Student: The target is a PAZ domain-containing protein from Caenorhabditis remanei, possibly just one domain of it.

Target sequence: MNNSESLRHFLNRECPRWDLRNNIPLVNDRLASFGNLSVSFLHRPQRDPILGRIVIERFNAMDAYFWYRRCKKWMSIEDYFLVHYGYDVRYPKGYVCRLLPAEYKEADCEVGSDNLFPLEVLLINH

The starting design is an 82-residue minibinder: SKKEENKKKAEKLLKKLQKAIDNVSDPNKPKYQLKPPKFDDDGLEALQEGQEMYKDYPEIAKLYQKVIEVVKEIIAEQKAAQ

Co-folded model of the target and the binder:
Amino acid sequence: MNNSESLRHFLNRECPRWDLRNNIPLVNDRLASFGNLSVSFLHRPQRDPILGRIVIERFNAMDAYFWYRRCKKWMSIEDYFLVHYGYDVRYPKGYVCRLLPAEYKEADCEVGSDNLFPLEVLLINH
Amino acid sequence: SKKEENKKKAEKLLKKLQKAIDNVSDPNKPKYQLKPPKFDDDGLEALQEGQEMYKDYPEIAKLYQKVIEVVKEIIAEQKAAQ
Repeated sequence: MNNSESLRHFLNRECPRWDLRNNIPLVNDRLASFGNLSVSFLHRPQRDPILGRIVIERFNAMDAYFWYRRCKKWMSIEDYFLVHYGYDVRYPKGYVCRLLPAEYKEADCEVGSDNLFPLEVLLINH
Repeated sequence: SKKEENKKKAEKLLKKLQKAIDNVSDPNKPKYQLKPPKFDDDGLEALQEGQEMYKDYPEIAKLYQKVIEVVKEIIAEQKAAQ
């Protein structure tokens, strides 16, 4: 692969006005029509690409939290990416995406926050 | 200048890192609640790469080391709970 593009750029081309909240269900139908995509990660570019489907969630990196017992605090996806990866989310009000790897069975599809990524970190390989 | 821009970026990062690791209870229920994600060695490697990137900014590099130690403790707690 000698070309990749951000998911944002891919969506701008394939799904005009994808960022409107009311369009998200139609955008997800469109994304499903592409099937498994080859995905790389801006926050971990040396990782091998994975094949999977992308689903846009209707929440952002700054608004979605998990309870973190050790620090007795709510930690957002934005906080998690900063603490765990050292990645400073550039667009915390941007959507979060769920990545469903191709090798997972339907019965294995319930994955916690480990499969959630700020939209900005997803790269589509061609 | 480029040096001043880099310094401002580093100072902003320092504030964010410190806030993210501060141990402060928040009793309010957030709008979207998620299952806790895993912390793992992939993240530790990313943090170590970031620490090296900021080696010319000792305060940032030092805070990265504090975050690395916190993540190591989290990983150890995760393994002990299995």

What is the site like?

Tutor: It offers an aromatic-rich surface, a strand that pairs with the binder at target Tyr65, and charged residues including Arg44, Arg47, Arg70 and Asp88. All structures and binding effects here are computed, not measured. Each step makes substitutions in the baseline, the best binder so far.

Student: Is there any binding benefit from p.Lys16Met, p.Ser25Gly and p.Tyr64Gln?

Tutor: None; they are a large predicted liability. No reliable pose emerges. Losing the salt bridge from Lys16 to target Asp88 may contribute; the other two positions only graze the target.

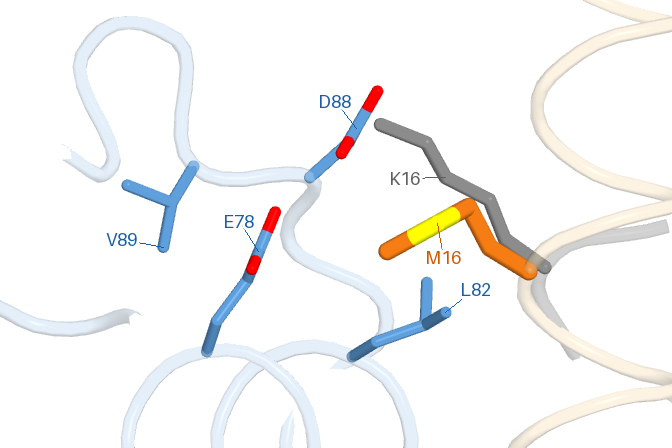
Binder p.Lys16Met near target Leu82 and Asp88, with the old side chain gray, the new one orange and target residues blue. The close-ups each come from a single predicted structure, whose polar contacts are dashed; some don't hold up in repeat predictions, and the text doesn't count them.

Student: Do p.Lys16Pro, p.Ala20Thr, p.Lys35Ile and p.Asp42Gly undermine what the baseline does well?

Tutor: Yes, severely, by prediction, leaving the pose uncertain. Proline may disrupt the first helix, and glycine cannot replace Asp42's salt bridges to target Arg44 and Arg47.

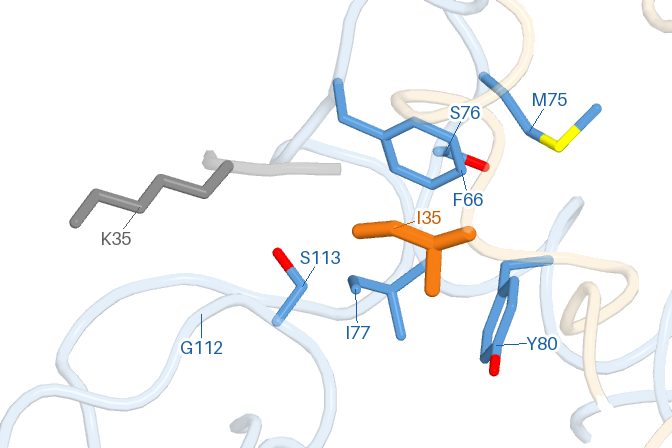
Binder p.Lys35Ile, laid onto the baseline pose, near target Gly112 and Ser113.

Student: Could p.Lys35Pro, p.Phe39Trp and p.Ile74Glu boost binding?

Tutor: Yes, predicted binding improves, and this becomes the baseline. Loop residue Phe39 contacts target Tyr80 and His84; the larger tryptophan also reaches Phe66, Tyr68, Met75 and Val83. Glu74, in the third helix, adds a hydrogen bond to target Tyr68 and a salt bridge to Arg70. Pro35 trades a backbone bond to target Ser113 for contact with Gly112. The credit cannot be divided.

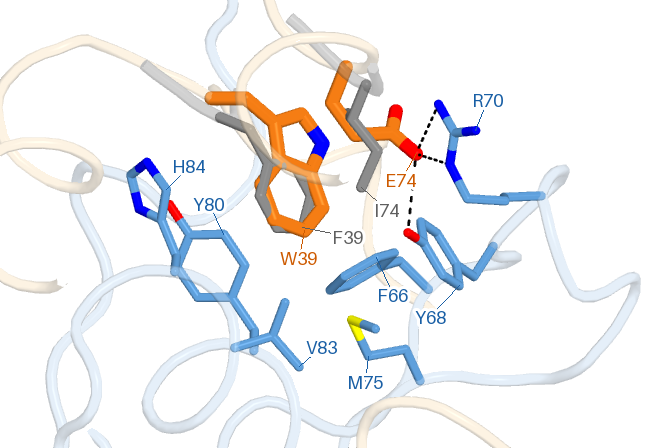
Binder p.Phe39Trp and p.Ile74Glu with target Tyr68, Arg70, Tyr80 and His84.

Student: Is the p.Asn23Gly, p.Tyr32Val, p.Tyr64Phe variant worse at binding?

Tutor: Yes, it is predicted to be worse. Val32 keeps the strand pairing but loses target Asp63, and Phe64 gives up a faint contact with target Gly86. Gly23 might loosen its loop.

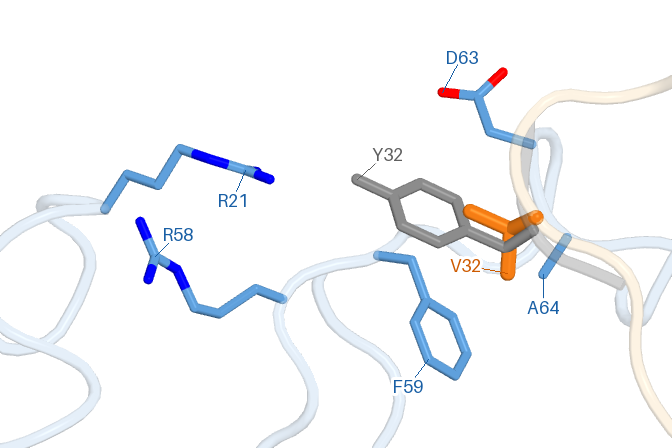
Binder p.Tyr32Val with target Phe59, Asp63 and Ala64.

Student: Do p.Leu17Lys, p.Lys31Arg and p.Glu45Tyr improve or worsen binding?

Tutor: They greatly worsen predicted binding, with no dependable pose. Lysine brings charge where Leu17 meets hydrophobic target Leu82, and tyrosine cannot form Glu45's salt bridge to target Arg44. Either could matter.

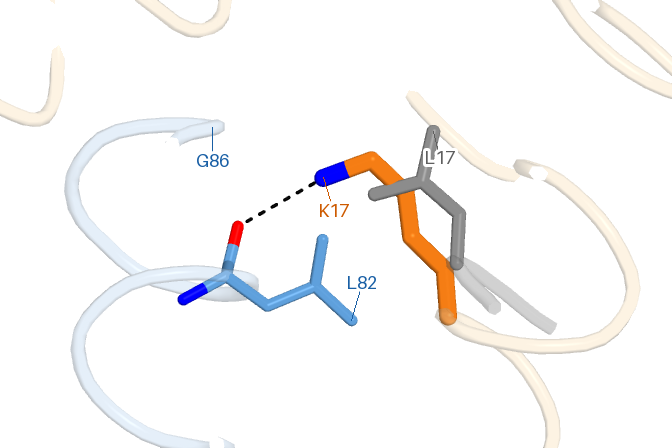
Binder p.Leu17Lys near target Leu82 and Gly86.

Student: Any benefit from p.Lys16Ile, p.Ser25Asp and p.Leu34Val?

Tutor: None; the predicted cost is large. Positions 16 and 25 lose their contacts with target Asp88 and Tyr65, respectively. Val34 retains the strand pairing, but its shorter side chain stops packing against target Ala64, Tyr65 and Ile77, while gaining Phe66.

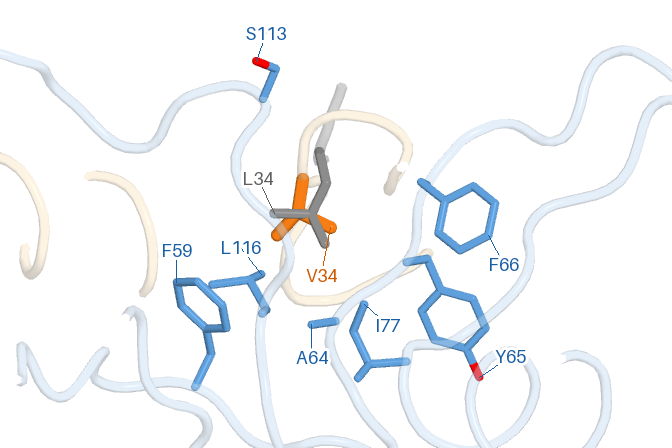
Binder p.Leu34Val among target Phe59, Tyr65, Ile77 and Leu116.

Student: Do p.Leu13Phe, p.Lys16Leu and p.Glu74Val undermine the baseline?

Tutor: No, they keep pace in the prediction, and the baseline stays. Salt bridges to target Asp88 and Arg70 disappear, while Phe13 settles against target Leu82, perhaps compensating. Neither bridge appears indispensable.

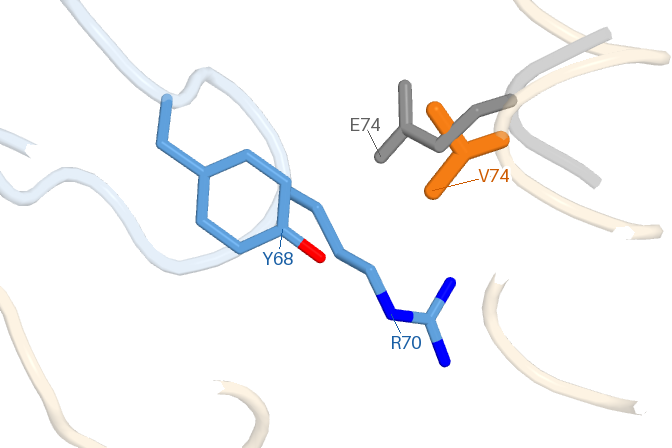
Binder p.Glu74Val with target Tyr68 and Arg70.

Student: Could p.Lys16Tyr, p.Ser25Asp and p.Trp39Ile strengthen binding?

Tutor: No, predicted binding falls sharply, and no pose is convincing. Isoleucine probably cannot cover the aromatic patch beneath Trp39, although the other substitutions may contribute.

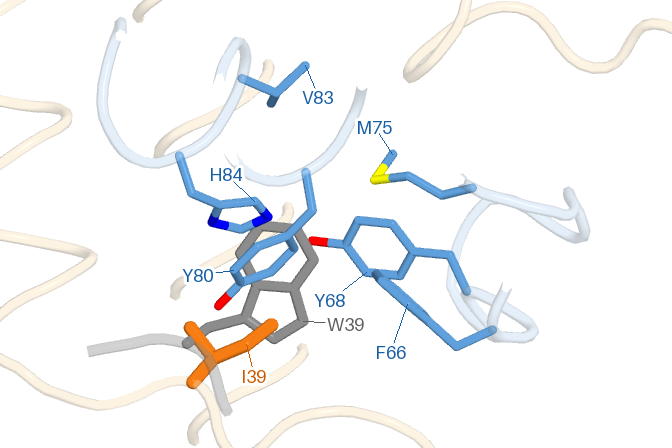
Binder p.Trp39Ile near target Phe66, Tyr68, Tyr80 and His84.

Student: Is the p.Asp22Asn, p.Tyr32Val, p.Gln65Glu, p.Val67Gln variant worse?

Tutor: No, it is predicted to be better and becomes the baseline. Where Val67 simply packs against target Val83, glutamine's amide hydrogen-bonds to that residue's backbone. Asn22 gains a backbone bond to target Lys73; Glu65 makes no lasting contact. Val32 again loses target Asp63, so that loss is evidently tolerable.

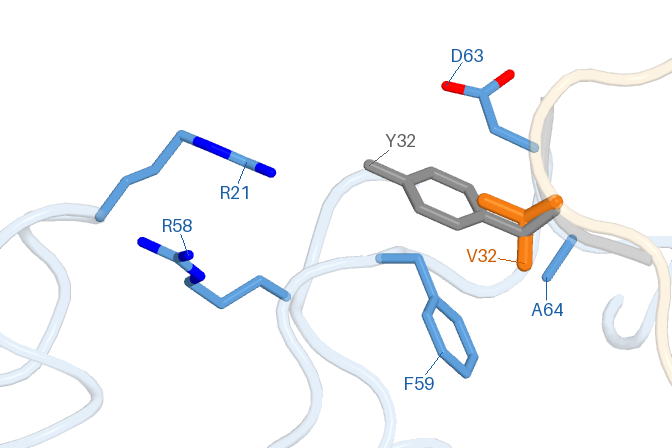
Binder p.Tyr32Val beside target Phe59, Asp63 and Ala64.

Student: Do p.Glu49Lys, p.Gly50Ser and p.Gln51Val improve or worsen binding?

Tutor: They improve predicted binding and are carried forward. These second-helix positions go from no stable contact to, at most, brushing target Gln46, Tyr85 and Gly86. The benefit may be indirect: binder Glu45 gains a hydrogen bond to target Gln46, and binder Lys16 a salt bridge to target Glu78.

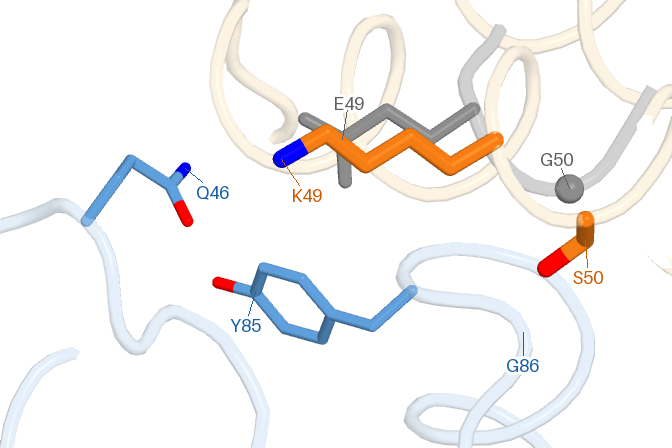
Binder p.Glu49Lys and p.Gly50Ser near target Gln46, Tyr85 and Gly86.

Student: Any benefit from p.Asp40Asn, p.Asp42Thr and p.Glu74Tyr?

Tutor: None; they are a predicted liability. Asn40 preserves the hydrogen bonds to target His84, but Thr42 and Tyr74, despite still packing and hydrogen-bonding, forfeit salt bridges to target Arg44, Arg47 and Arg70. Removing so much complementary charge plausibly hurts.

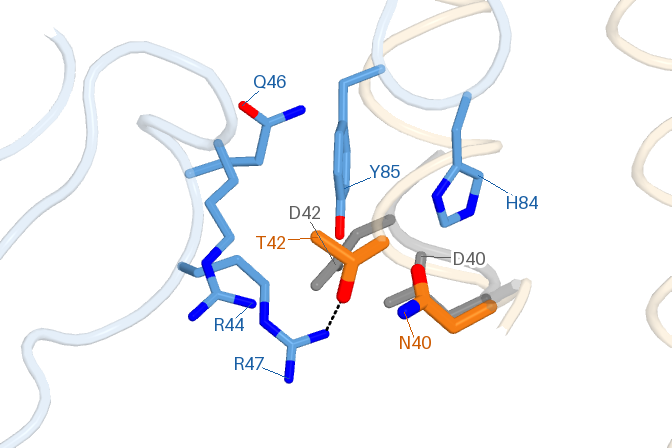
Binder p.Asp42Thr and p.Asp40Asn with target Arg44, Arg47 and His84.

Student: Do p.Asn6Glu, p.Lys12Ala and p.Pro35Lys undermine the baseline?

Tutor: Yes, drastically, in the prediction; no credible pose remains. Pro35 rests against target Gly112, but the starting design binds in the model with lysine there, and positions 6 and 12 have no regular target contact. The contacts leave this unexplained.

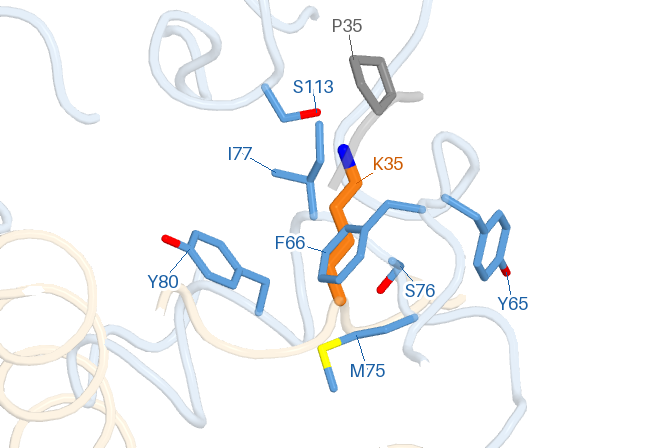
Binder p.Pro35Lys, laid onto the baseline pose, near target Tyr80 and Ser113.

Student: Could p.Lys16Pro, p.Leu17Glu, p.Pro35Phe and p.Leu44Phe boost binding?

Tutor: No, predicted binding drops steeply, without a trustworthy pose. Proline and glutamate plausibly disturb the first helix, replacing Lys16's bridges to target Glu78 and Asp88 and Leu17's hydrophobic contact with target Leu82.

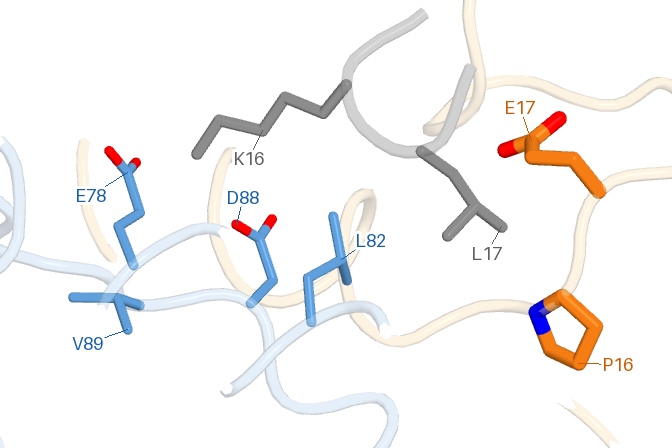
Binder p.Lys16Pro and p.Leu17Glu, laid onto the baseline pose, near target Glu78, Leu82 and Asp88.

Student: Is the p.Pro30Val, p.Pro35Ser, p.Trp39Val variant worse?

Tutor: Yes, it is predicted to be far worse. Val30 keeps its contacts, and Ser35 loses target Gly112. Val39 only skims target Tyr80 and His84 and loses Tyr68 and Val83, again suggesting this patch needs a large ring.

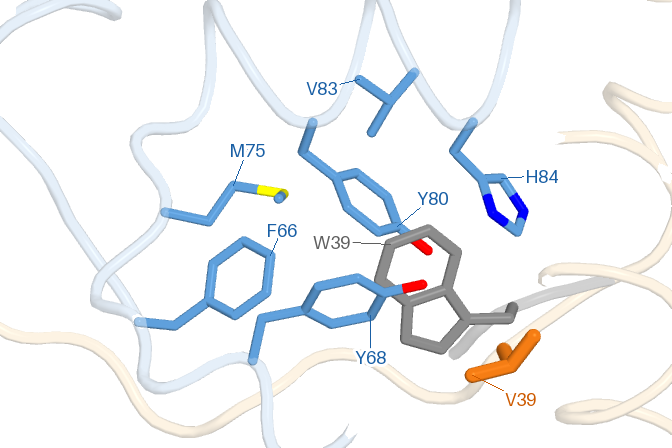
Binder p.Trp39Val with target Tyr68, Tyr80, Val83 and His84.

Student: Do p.Asp42Glu, p.Gly43Glu and p.Ser50Ile improve or worsen binding?

Tutor: They worsen predicted binding greatly. Glu42 keeps both salt bridges but no longer packs against the target arginines. Glu43 gains a hydrogen bond to target Tyr80, and Ile50 contacts Tyr85. The extra bulk may shift the second helix unfavorably.

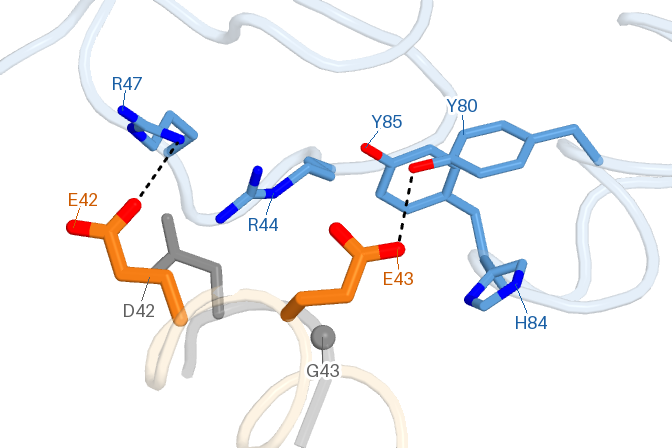
Binder p.Asp42Glu and p.Gly43Glu near target Arg44, Arg47 and Tyr80, with the old binder laid onto the new pose.

Student: Any benefit from p.Asp26Asn, p.Asp42Glu, p.Gly43His and p.Glu74Ile?

Tutor: None; the predicted penalty is large. Asn26 swaps packing from target Lys73 to Trp74, Glu42 bridges only to target Arg47, and Ile74 loses its polar bonds. His43 bonds to target Tyr80, while binder Lys38 stops doing so. Crowding is again plausible, though positions 42 and 43 always change together in these two steps.

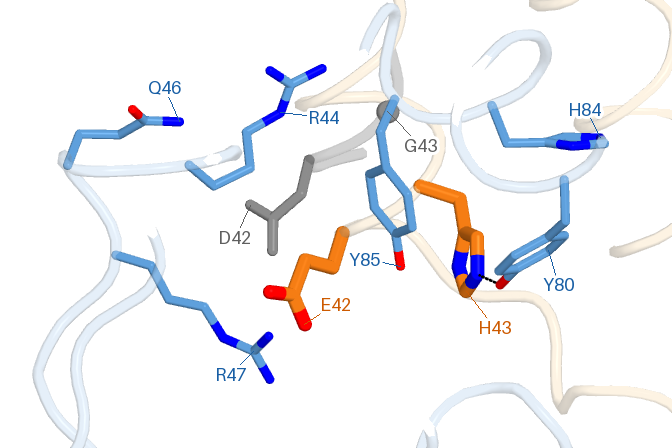
Binder p.Asp42Glu and p.Gly43His near target Arg44, Arg47 and Tyr80.

Student: Do p.Asp40Met, p.Ser50Pro and p.Val70Ile undermine the baseline?

Tutor: Yes, heavily, by prediction. Met40 gains packing against target Tyr68 and His84 but loses the side-chain hydrogen bond to His84. Ile70 now presses against target Arg70, while Pro50 may distort the second helix.

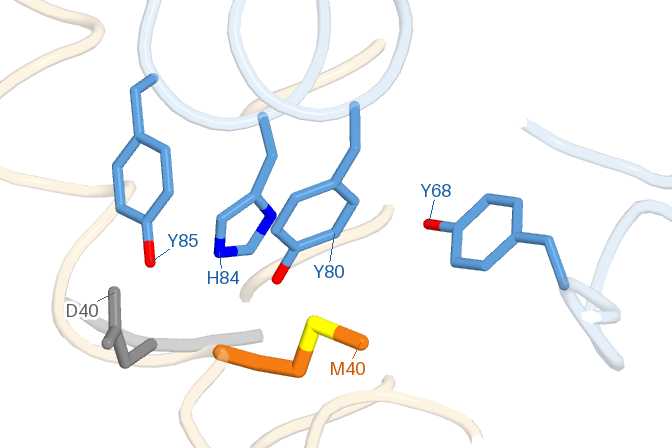
Binder p.Asp40Met with target Tyr68 and His84.

Student: Could p.Val32Ile, p.Pro35Lys, p.Gln48Lys and p.Ile60Leu boost binding?

Tutor: No, predicted binding stays about level, so the baseline stands. Ile32 repeats valine's contacts, and positions 48 and 60 remain off the interface. Lys35 loses target Gly112 but keeps the backbone bond to Ser113, so proline seems optional.

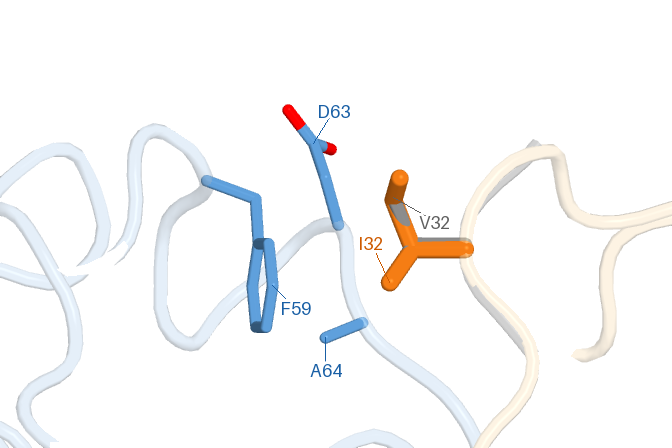
Binder p.Val32Ile with target Phe59 and Ala64.

Student: Which design is best overall?

Tutor: The one from step 10, which also carries the substitutions of steps 3 and 9. It is predicted to bind far better than the start, with a confidently modelled interface.

Final sequence: SKKEENKKKAEKLLKKLQKAINNVSDPNKPKVQLPPPKWDDDGLEALQKSVEMYKDYPEIAKLYEKQIEVVKEEIAEQKAAQ

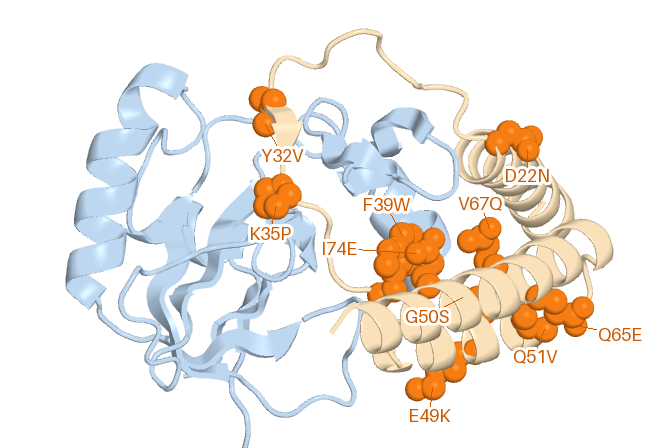
The final complex, with the target pale blue, the binder pale orange and side chains differing from the start as orange spheres.

Student: What does this target want from a binder?

Tutor: The predictions favor a strand paired with target Tyr65, with hydrophobic residues at binder positions 32 and 34, preferably leucine at 34. They favor tryptophan at 39 against target Tyr68, Tyr80 and His84, a hydrogen-bonding side chain at 40, and aspartate at 42 facing target Arg44 and Arg47. Binder Leu17 suits target Leu82, and binder Gln67 suits the backbone of target Val83. Binder Lys16 and Glu74 meet opposite charges but appear replaceable.

They disfavor smaller aliphatic residues at 39, charge at 17, bulk at 43 and proline within helices. Because substitutions arrive in groups, each of these preferences remains an inference.